The target is NADPH-dependent 7-cyano-7-deazaguanine reductase from Pseudomonadota, an enzyme that helps make the modified tRNA nucleoside queuosine. The sequence shown may be only one domain of it.

Target sequence: MPPLKKSILETFTNPAPSRNYFINMEIPEFTSLCPLTGQPDFATFKLVYVPDKLCVELKSLKLYMWSYRNKKAFHEKLTNKILDDIARVSKPKFIRLKGRFFVRGGIFTTITTEKKAKNWNPEEYIHVPSVEDGRSYVD

Starting binder, a nanobody: QVQLQESGGGLVEAGGSLRLSCLGSGLFSSVAIIGWFRQAPGKEREFVASIGLLSGLTNYADSVKGRFTISRDNAKNTVYLQMSSLKPEDTAVYYCAGFLRSAREVWGQGTQVTVSS

Folding the sequences together gives this model.
């Protein structure tokens, strides 16, 4: 199925623009293809962002992430592209994406990437949690 | 802990069908994706099919598309691989693998599938 004419990612107006708050999302069923072998690479992504004017619409994010299931990509390029695409449409105050990729050749790969607005100052009001600081610690 | 147990392997003639089962036990709710892999003697383990337990979305290796179907029964903690139009090239040990939300994986012990010509 070809992608939509414009970006799959959709947004809606932030209902609480006067305060800073975190939106945390887990994407546990990520799949893409290994560029060398063509076989699936599986991953879990965790996304955290502080919205400015826009929030990312959940169904569109799910479809966007699922669109990678037949795409060949290196993990580093993929993780950064996903961050950039989400940041471009939602223009958050802060965004971080962490991908945990399943074992390939005995090496575990975790890639964390982030972006912040020029005027974002978390020291006064918000500590942005790491994915390990969340309550969703898994086995 | 999650444990996986394959069953349903055996000897079958070319053109025939088999259904493999992958039964999960323990903390199966921690599993995000179940995949089937196979390994023929002297060869590298290769991907066959996968299914997302929440989404139901599937992926298939090109070599099995149109012949194999992966499905899930979440109530029974079981994933199935329906294999049809079997070829001697499908002969292998078939492994079920679970890919957990924690980005850890678990593997079953494997079940032998032998396709005679």
């Amino acid at each position: 199925m070809p992608p939509l004419k414009k970006s799959i990612l959709e947004t809606f107006t932030n209902p609480a623009p006067s305060r800073n708050y975190f939106i945390n999302m887990e994407i546990p069923e990520f799949t893409s293809l290994c560029p060398l072998t063509g076989q699936p690479d599986f991953a879990t992504f965790k996304l955290v962002y502080v919205p400015d004017k826009l929030c990312v619409e959940l169904k569109s994010l799910k479809l966007y992430m699922w669109s990678y299931r037949n795409k060949k990509a290196f993990h580093e390029k993929l993780t950064n592209k996903i961050l950039d695409d989400i940041a471009r449409v939602s223009k958050p105050k802060f965004i971080r994406l962490k991908g945990r990729f399943f074992v390939r050749g005995g090496i575990f790969t975790t890639i964390t990437t982030e972006k912040k607005a020029k005027n974002w100052n978390p020291e006064e009001y918000i500590h942005v949690p790491s994915v390990e600081d969340g309550r969703s610690y898994v086995d | 802990q999650v444990q996986l147990q394959e069953s349903g392997g055996g000897l079958v003639e070319a053109g025939g069908s088999l259904r493999l089962s992958c039964l999960g036990s323990g903390l199966f709710s921690s599993v995000a994706i179940i995949g089937w892999f196979r390994q023929a003697p002297g060869k590298e383990r290769e991907f066959v099919a996968s299914i997302g337990l929440l989404s139901g979305l599937t992926n298939y290796a090109d070599s099995v598309k149109g012949r194999f179907t992966i499905s899930r029964d979440n109530a029974k903690n079981t994933v199935y691989l329906q294999m049809s139009s079997l070829k001697p090239e499908d002969t292998a040990v078939y492994y079920c693998a679970g890919f957990l939300r924690s980005a850890r994986e678990v593997w079953g012990q494997g079940t032998q599938v032998t396709v005679s010509s």

Numbering runs sequentially along each chain, not by an antibody scheme. The site on the target combines a strand surface (including Glu26, Phe42, Thr44, Arg100 and Phe102), a helical side (Lys62, Trp66 and Arg69) and loop residues such as Pro28, Glu29 and Asn70. All structures and binding effects here come from evaluating computer-modelled interfaces, not from measurement.

Each step changes the binder and is compared with the best design so far.

## Step 1: position 57

What does Leu57→Tyr do in CDR2?

Prediction: It is expected to hurt binding. Leucine rests against the target's Trp66 and Arg69. With tyrosine, the complex cannot be modelled reliably, so there are no new contacts to explain the result. Leucine stays.

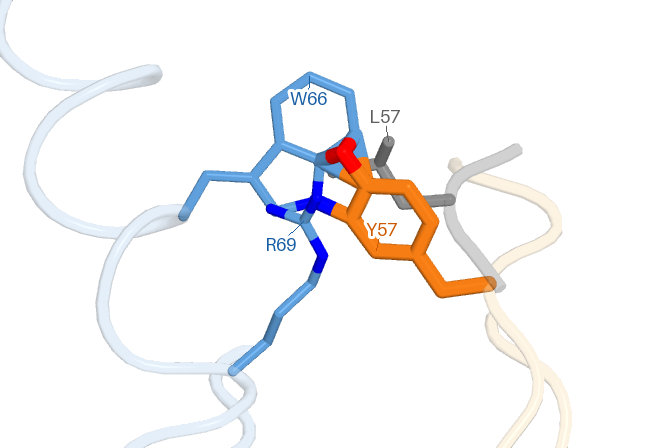
Leu57→Tyr is shown with the old side chain in gray, the new one in orange and the target's Trp66 and Arg69 in blue. These views use one predicted model apiece and draw its polar contacts as dashes; some don't hold up in repeat predictions, and the text doesn't count them.

## Step 2: position 104

How does Arg104→Asn fare in CDR3?

Prediction: It is predicted to be tolerated, with no real gain. Arginine lies against the target's Asp139 and hydrogen-bonds to its backbone, whereas asparagine only grazes the target's Arg100 and Phe102. The binder's Ser102 also leaves the target's Val138, suggesting that these tail contacts matter little. The change is not kept.

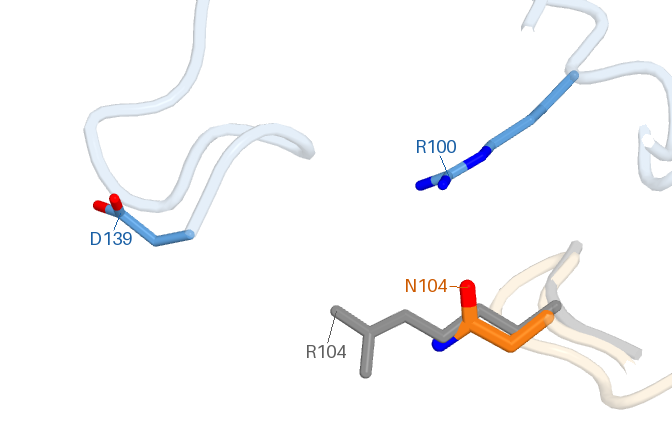
Arg104→Asn is shown with the target's Arg100 and Asp139.

## Step 3: position 105

What follows from Glu105→Met in CDR3?

Prediction: Computed binding goes up. Glutamate only brushes the target's Val103, while methionine settles against the target's Phe102. A flexible, nonpolar chain probably suits that ring better than a charged one. Elsewhere, the binder's Ala32, Leu54 and Asn59 gain contacts with the target's Glu29, Pro28 and Asn70, respectively. Met105 is carried forward.

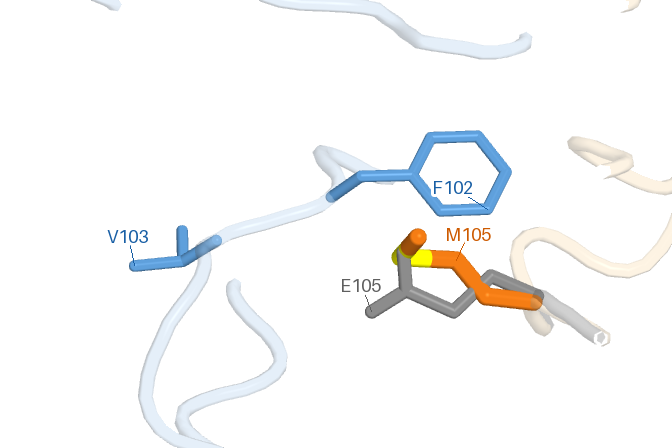
Glu105→Met is shown with the target's Phe102 and Val103.

## Step 4: position 57

What is the effect of Leu57→Ile in CDR2?

Prediction: It is predicted to diminish binding. Isoleucine still meets the target's Trp66 but not Arg69, and the contacts just gained by the binder's Ala32, Leu54 and Asn59 disappear. Branching closer to the backbone may make it harder to span both helical residues. Leucine stays.

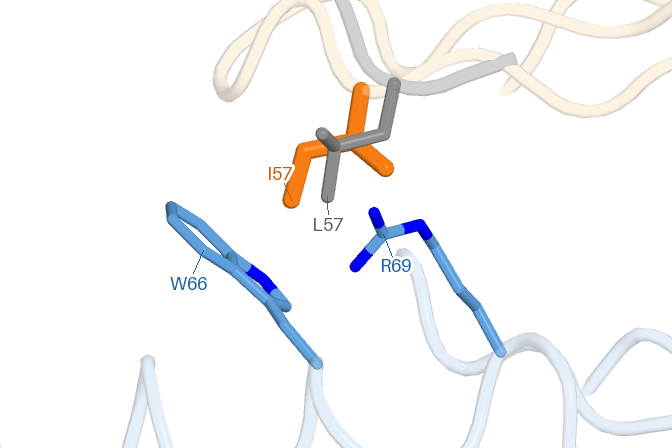
Leu57→Ile is shown with the target's Trp66 and Arg69.

## Step 5: positions 32, 53 and 104

What happens with Ala32→Gly in CDR1, Leu53→Phe in CDR2 and Arg104→Tyr in CDR3?

Prediction: Computed binding goes down sharply. Alanine fits against the target's Pro28 and Glu29, which glycine hardly reaches. Phe53 keeps leucine's backbone hydrogen bond to Glu29, and Tyr104, like the arginine in this design, only skims the target's Phe102. Losing alanine's methyl group is a plausible cause, but no change is isolated. None is kept.

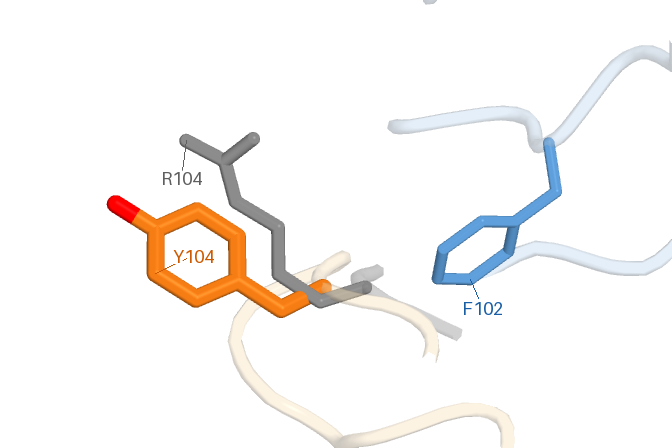
Arg104→Tyr is shown with the target's Phe102.

## Step 6: position 54

How does the interface respond to Leu54→Glu in CDR2?

Prediction: The change is predicted to boost binding. Leucine leans on the target's Pro28 and Glu29. Glutamate keeps the backbone hydrogen bond to Glu29, forms a salt bridge with the target's Lys62 and lies against Trp66. These gains appear to outweigh the nearby negative charge of Glu29 and the loss of bonds from the binder's Leu53 and Arg101. Glu54 is carried forward.

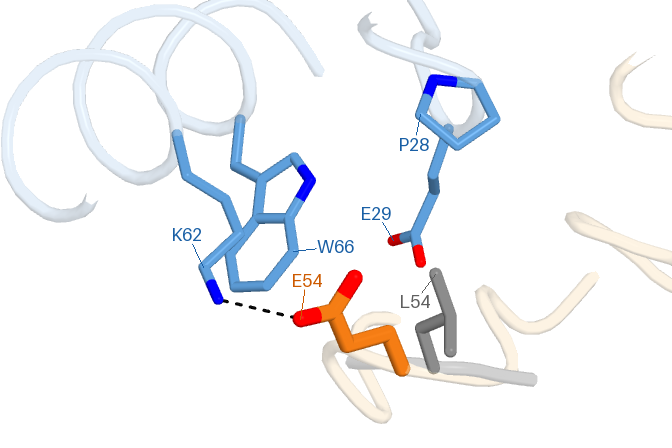
Leu54→Glu is shown with the target's Pro28, Glu29, Lys62 and Trp66.

## Step 7: positions 53, 99 and 102

What comes of Leu53→Phe in CDR2 with Phe99→Tyr and Ser102→Tyr in CDR3?

Prediction: The combination is expected to hurt binding. Position 53 still only grazes the target's Glu29, and Tyr99 meets the target's Phe42 and Phe102 as phenylalanine does. Unlike the loosely placed serine, Tyr102 hydrogen-bonds to the target's Glu26 and Lys46 and, through backbone bonds, to Thr44 and Arg100. The richer contacts do not explain the decline, and all three changes are dropped.

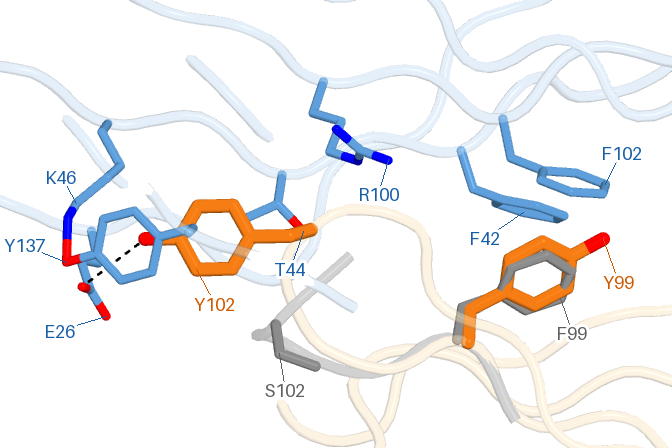
Ser102→Tyr and Phe99→Tyr are shown with the target's Glu26, Phe42, Thr44, Lys46, Arg100, Phe102 and Tyr137.

## Step 8: positions 54, 55 and 58

How do Glu54→Val, Ser55→Tyr and Thr58→Glu fare in CDR2?

Prediction: Together they are predicted to be very damaging. Valine gives up the salt bridge to the target's Lys62 and lies against Pro28 and Glu29. Tyrosine adds bulk against the target's Glu29, Lys62 and Trp66 but lacks serine's side-chain hydrogen bond to Glu29. Glu58 keeps threonine's backbone bond to the target's Arg69. The lost polar pairings may be responsible, though their shares cannot be separated. None is kept.

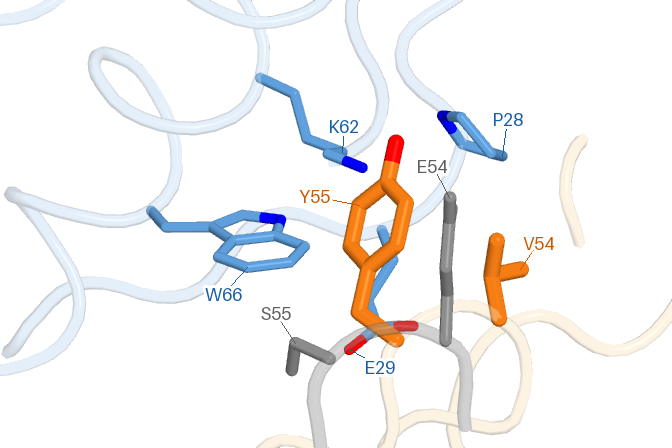
Ser55→Tyr and Glu54→Val are shown with the target's Pro28, Glu29, Lys62 and Trp66.

## Step 9: position 57

What does Leu57→Tyr do with Glu54 and Met105 in place?

Prediction: Computed binding is about level. Tyrosine meets the target's Trp66 and Arg69 as leucine does, although the binder's Asn59 loses its hydrogen bonds to Arg69 and Asn70. The contrast with step 1 suggests that the effect depends on the surrounding design. Leucine stays.

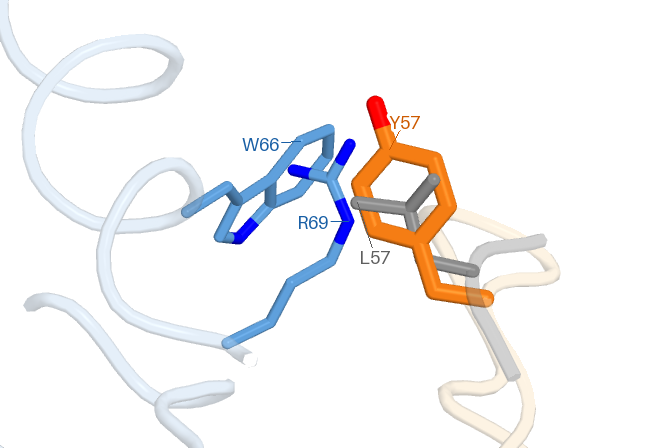
Leu57→Tyr is shown with the target's Trp66 and Arg69.

## Step 10: position 50

What is the effect of Ser50→Ala in CDR2?

Prediction: It is predicted to diminish binding greatly. Both residues sit against the target's Phe42, and the only contact lost is the hydrogen bond from the binder's Asn59 to the target's Asn70. That hardly explains so large a drop; the serine hydroxyl may help hold the loop in shape. Serine stays.

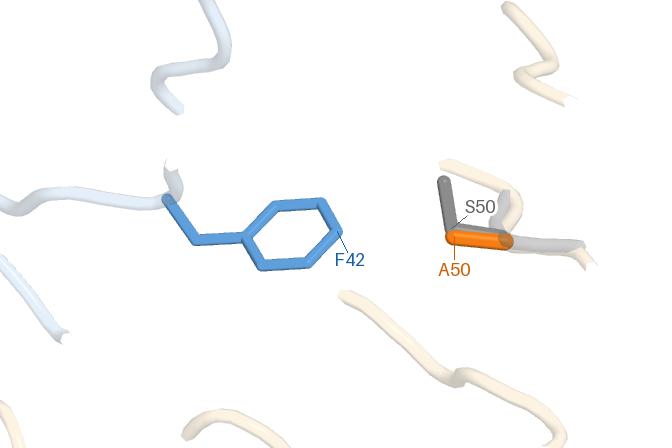
Ser50→Ala is shown with the target's Phe42.

## Step 11: position 30

What follows from Ser30→Asn in CDR1?

Prediction: It is predicted to be tolerated, leaving binding much the same. Neither residue makes lasting contact with the target, which probably explains why. The binder's Arg101 trades contact with the target's Pro28 for a salt bridge to Glu26. The change is not kept.

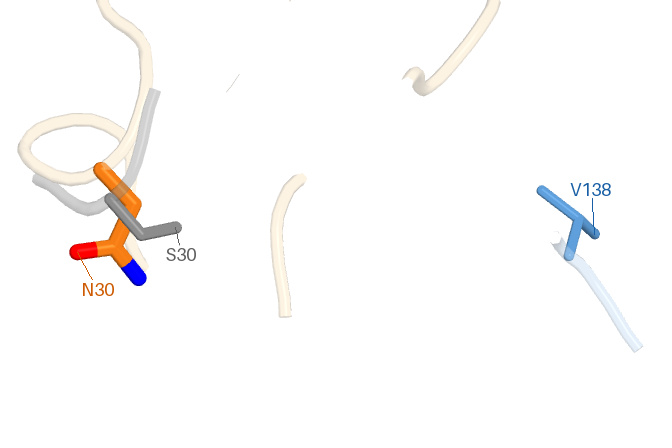
Ser30→Asn is shown with the target's Val138.

## Step 12: position 27

How does Leu27→Phe fare in CDR1?

Prediction: Computed binding is essentially unchanged. Leucine only brushes the target's Asp139, and phenylalanine finds no consistent partner. The binder's Arg101 again pairs with the target's Glu26, without evident benefit. The change is not kept.

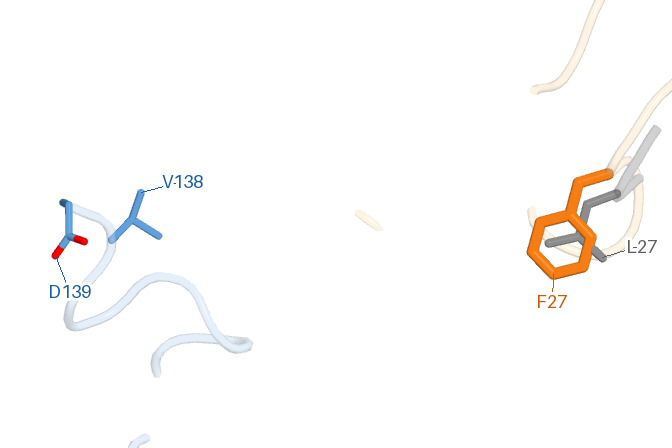
Leu27→Phe is shown with the target's Val138 and Asp139.

## Step 13: position 55

What happens with Ser55→Val in CDR2?

Prediction: Computed binding goes down steeply. Serine hydrogen-bonds to the target's Glu29 through both backbone and side chain, while valine keeps only the contact with Trp66. The binder's Glu54 also loses Trp66, and Leu57 loses the target's Arg69. A small hydroxyl-bearing residue seems to anchor this loop, consistent with step 8. Serine stays.

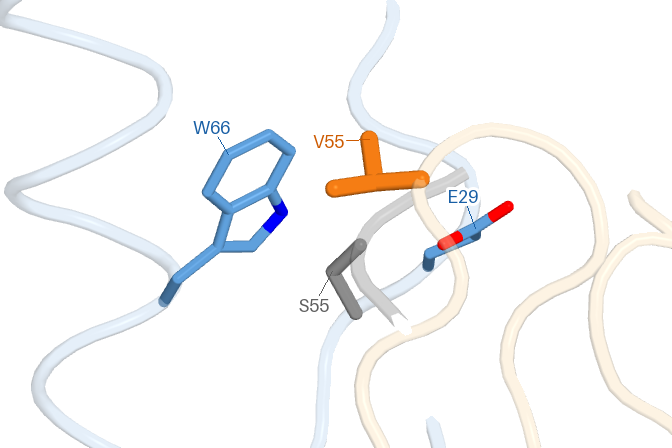
Ser55→Val is shown with the target's Glu29 and Trp66.

## Step 14: position 59

What does Asn59→Asp do in CDR2?

Prediction: It is expected to hurt binding badly. Asparagine hydrogen-bonds to the target's Asn70 and the backbone of Arg69, whereas aspartate retains only the contact with Pro40. Aspartate has a similar shape, but its side chain cannot donate a hydrogen bond. Since step 9 loses the same bonds at little cost, the added charge may matter too. Asparagine stays.

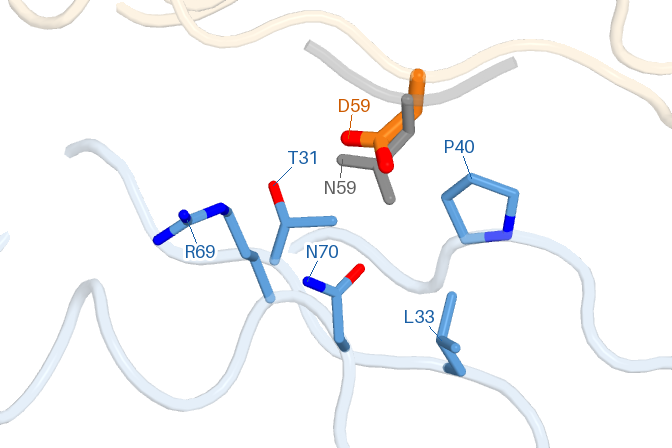
Asn59→Asp is shown with the target's Thr31, Leu33, Pro40, Arg69 and Asn70.

## Step 15: positions 27, 99 and 102

What comes of Leu27→Tyr in CDR1 with Phe99→Lys and Ser102→Asn in CDR3?

Prediction: The combination is predicted to be advantageous. Phenylalanine lies against the target's Phe42 and Phe102. Lysine keeps Phe42 and hydrogen-bonds to the target's Thr44 and the backbones of Pro28 and Ala43, as suits a long carbon chain ending in an amine. The binder's Arg101 also bonds to the target's Glu26 and Thr44.

Tyr27 has no lasting contact, and Asn102, like serine, touches the target only lightly. Lysine is thus the likeliest contributor, but it is not tested alone. All three changes are carried forward.

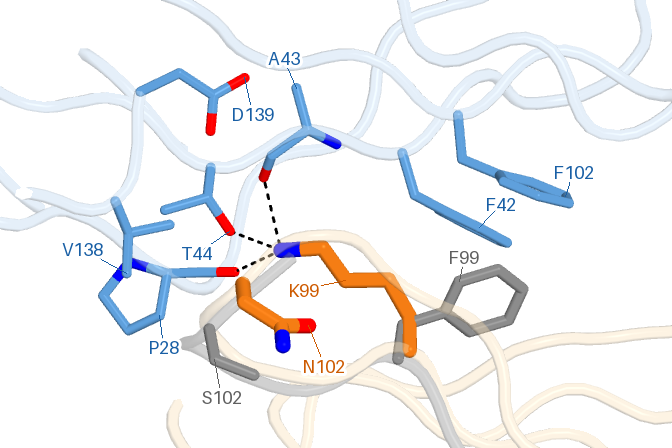
Phe99→Lys and Ser102→Asn are shown with the target's Pro28, Phe42, Ala43, Thr44, Phe102, Val138 and Asp139.

## Step 16: positions 55, 57 and 99

How do Ser55→Pro and Leu57→Val in CDR2 fare with Lys99→Ile in CDR3?

Prediction: They are predicted to be severely damaging, and no reliable bound arrangement emerges. Proline cannot donate serine's hydrogen bonds to the target's Glu29, valine has less reach toward Trp66 and Arg69, and isoleucine lacks lysine's amine. Any of these could contribute. None is kept.

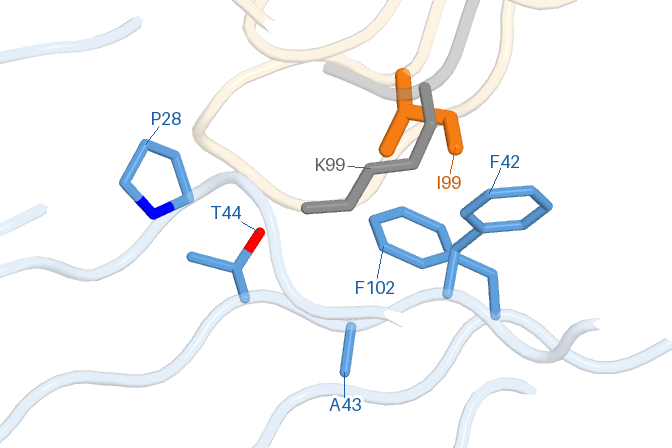
Lys99→Ile is shown with the target's Pro28, Phe42, Ala43, Thr44 and Phe102.

## The resulting design

The best design overall comes from step 15 and carries Leu27→Tyr, Leu54→Glu, Phe99→Lys, Ser102→Asn and Glu105→Met. Its computed binding is far better than that of the start, and its interface is modelled with confidence.

Final sequence: QVQLQESGGGLVEAGGSLRLSCLGSGYFSSVAIIGWFRQAPGKEREFVASIGLESGLTNYADSVKGRFTISRDNAKNTVYLQMSSLKPEDTAVYYCAGKLRNARMVWGQGTQVTVSS

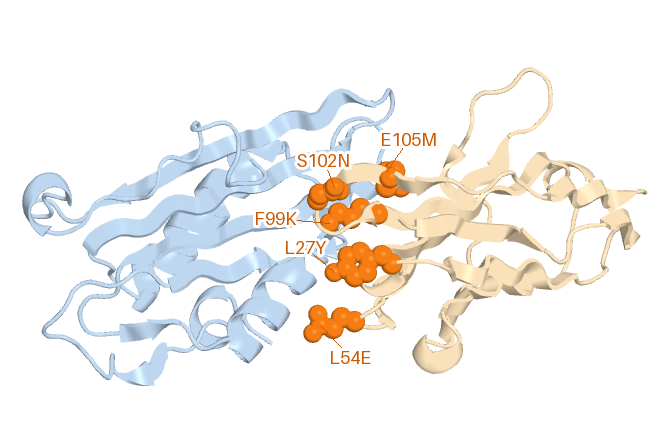
The whole final complex is shown with the target in pale blue, the binder in pale orange and the side chains that differ from the start as orange spheres.

## What this target wants from a binder

The predictions favor a precisely fitted CDR2. That means a small, polar serine at binder position 55 for the target's Glu29, an acidic residue at 54 for Lys62, leucine at 57 across Trp66 and Arg69, and a neutral amide at 59 for Arg69 and Asn70. Serine is also preferred at binder position 50, beside the target's Phe42.

In CDR3, they favor nonpolar methionine at 105 against the target's Phe42 and Phe102. With less certainty, they support lysine at 99 for Thr44 and the nearby target backbone, and alanine at CDR1 position 32 against Pro28 and Glu29. Binder positions 27, 30 and 104 tolerate the single changes tried.

The predictions argue against valine at 55, isoleucine at 57, aspartate at 59 and alanine at 50. Adding aromatic bulk to gain contacts brings no computed benefit by itself, while even a similar-looking replacement in CDR2 can cost a great deal.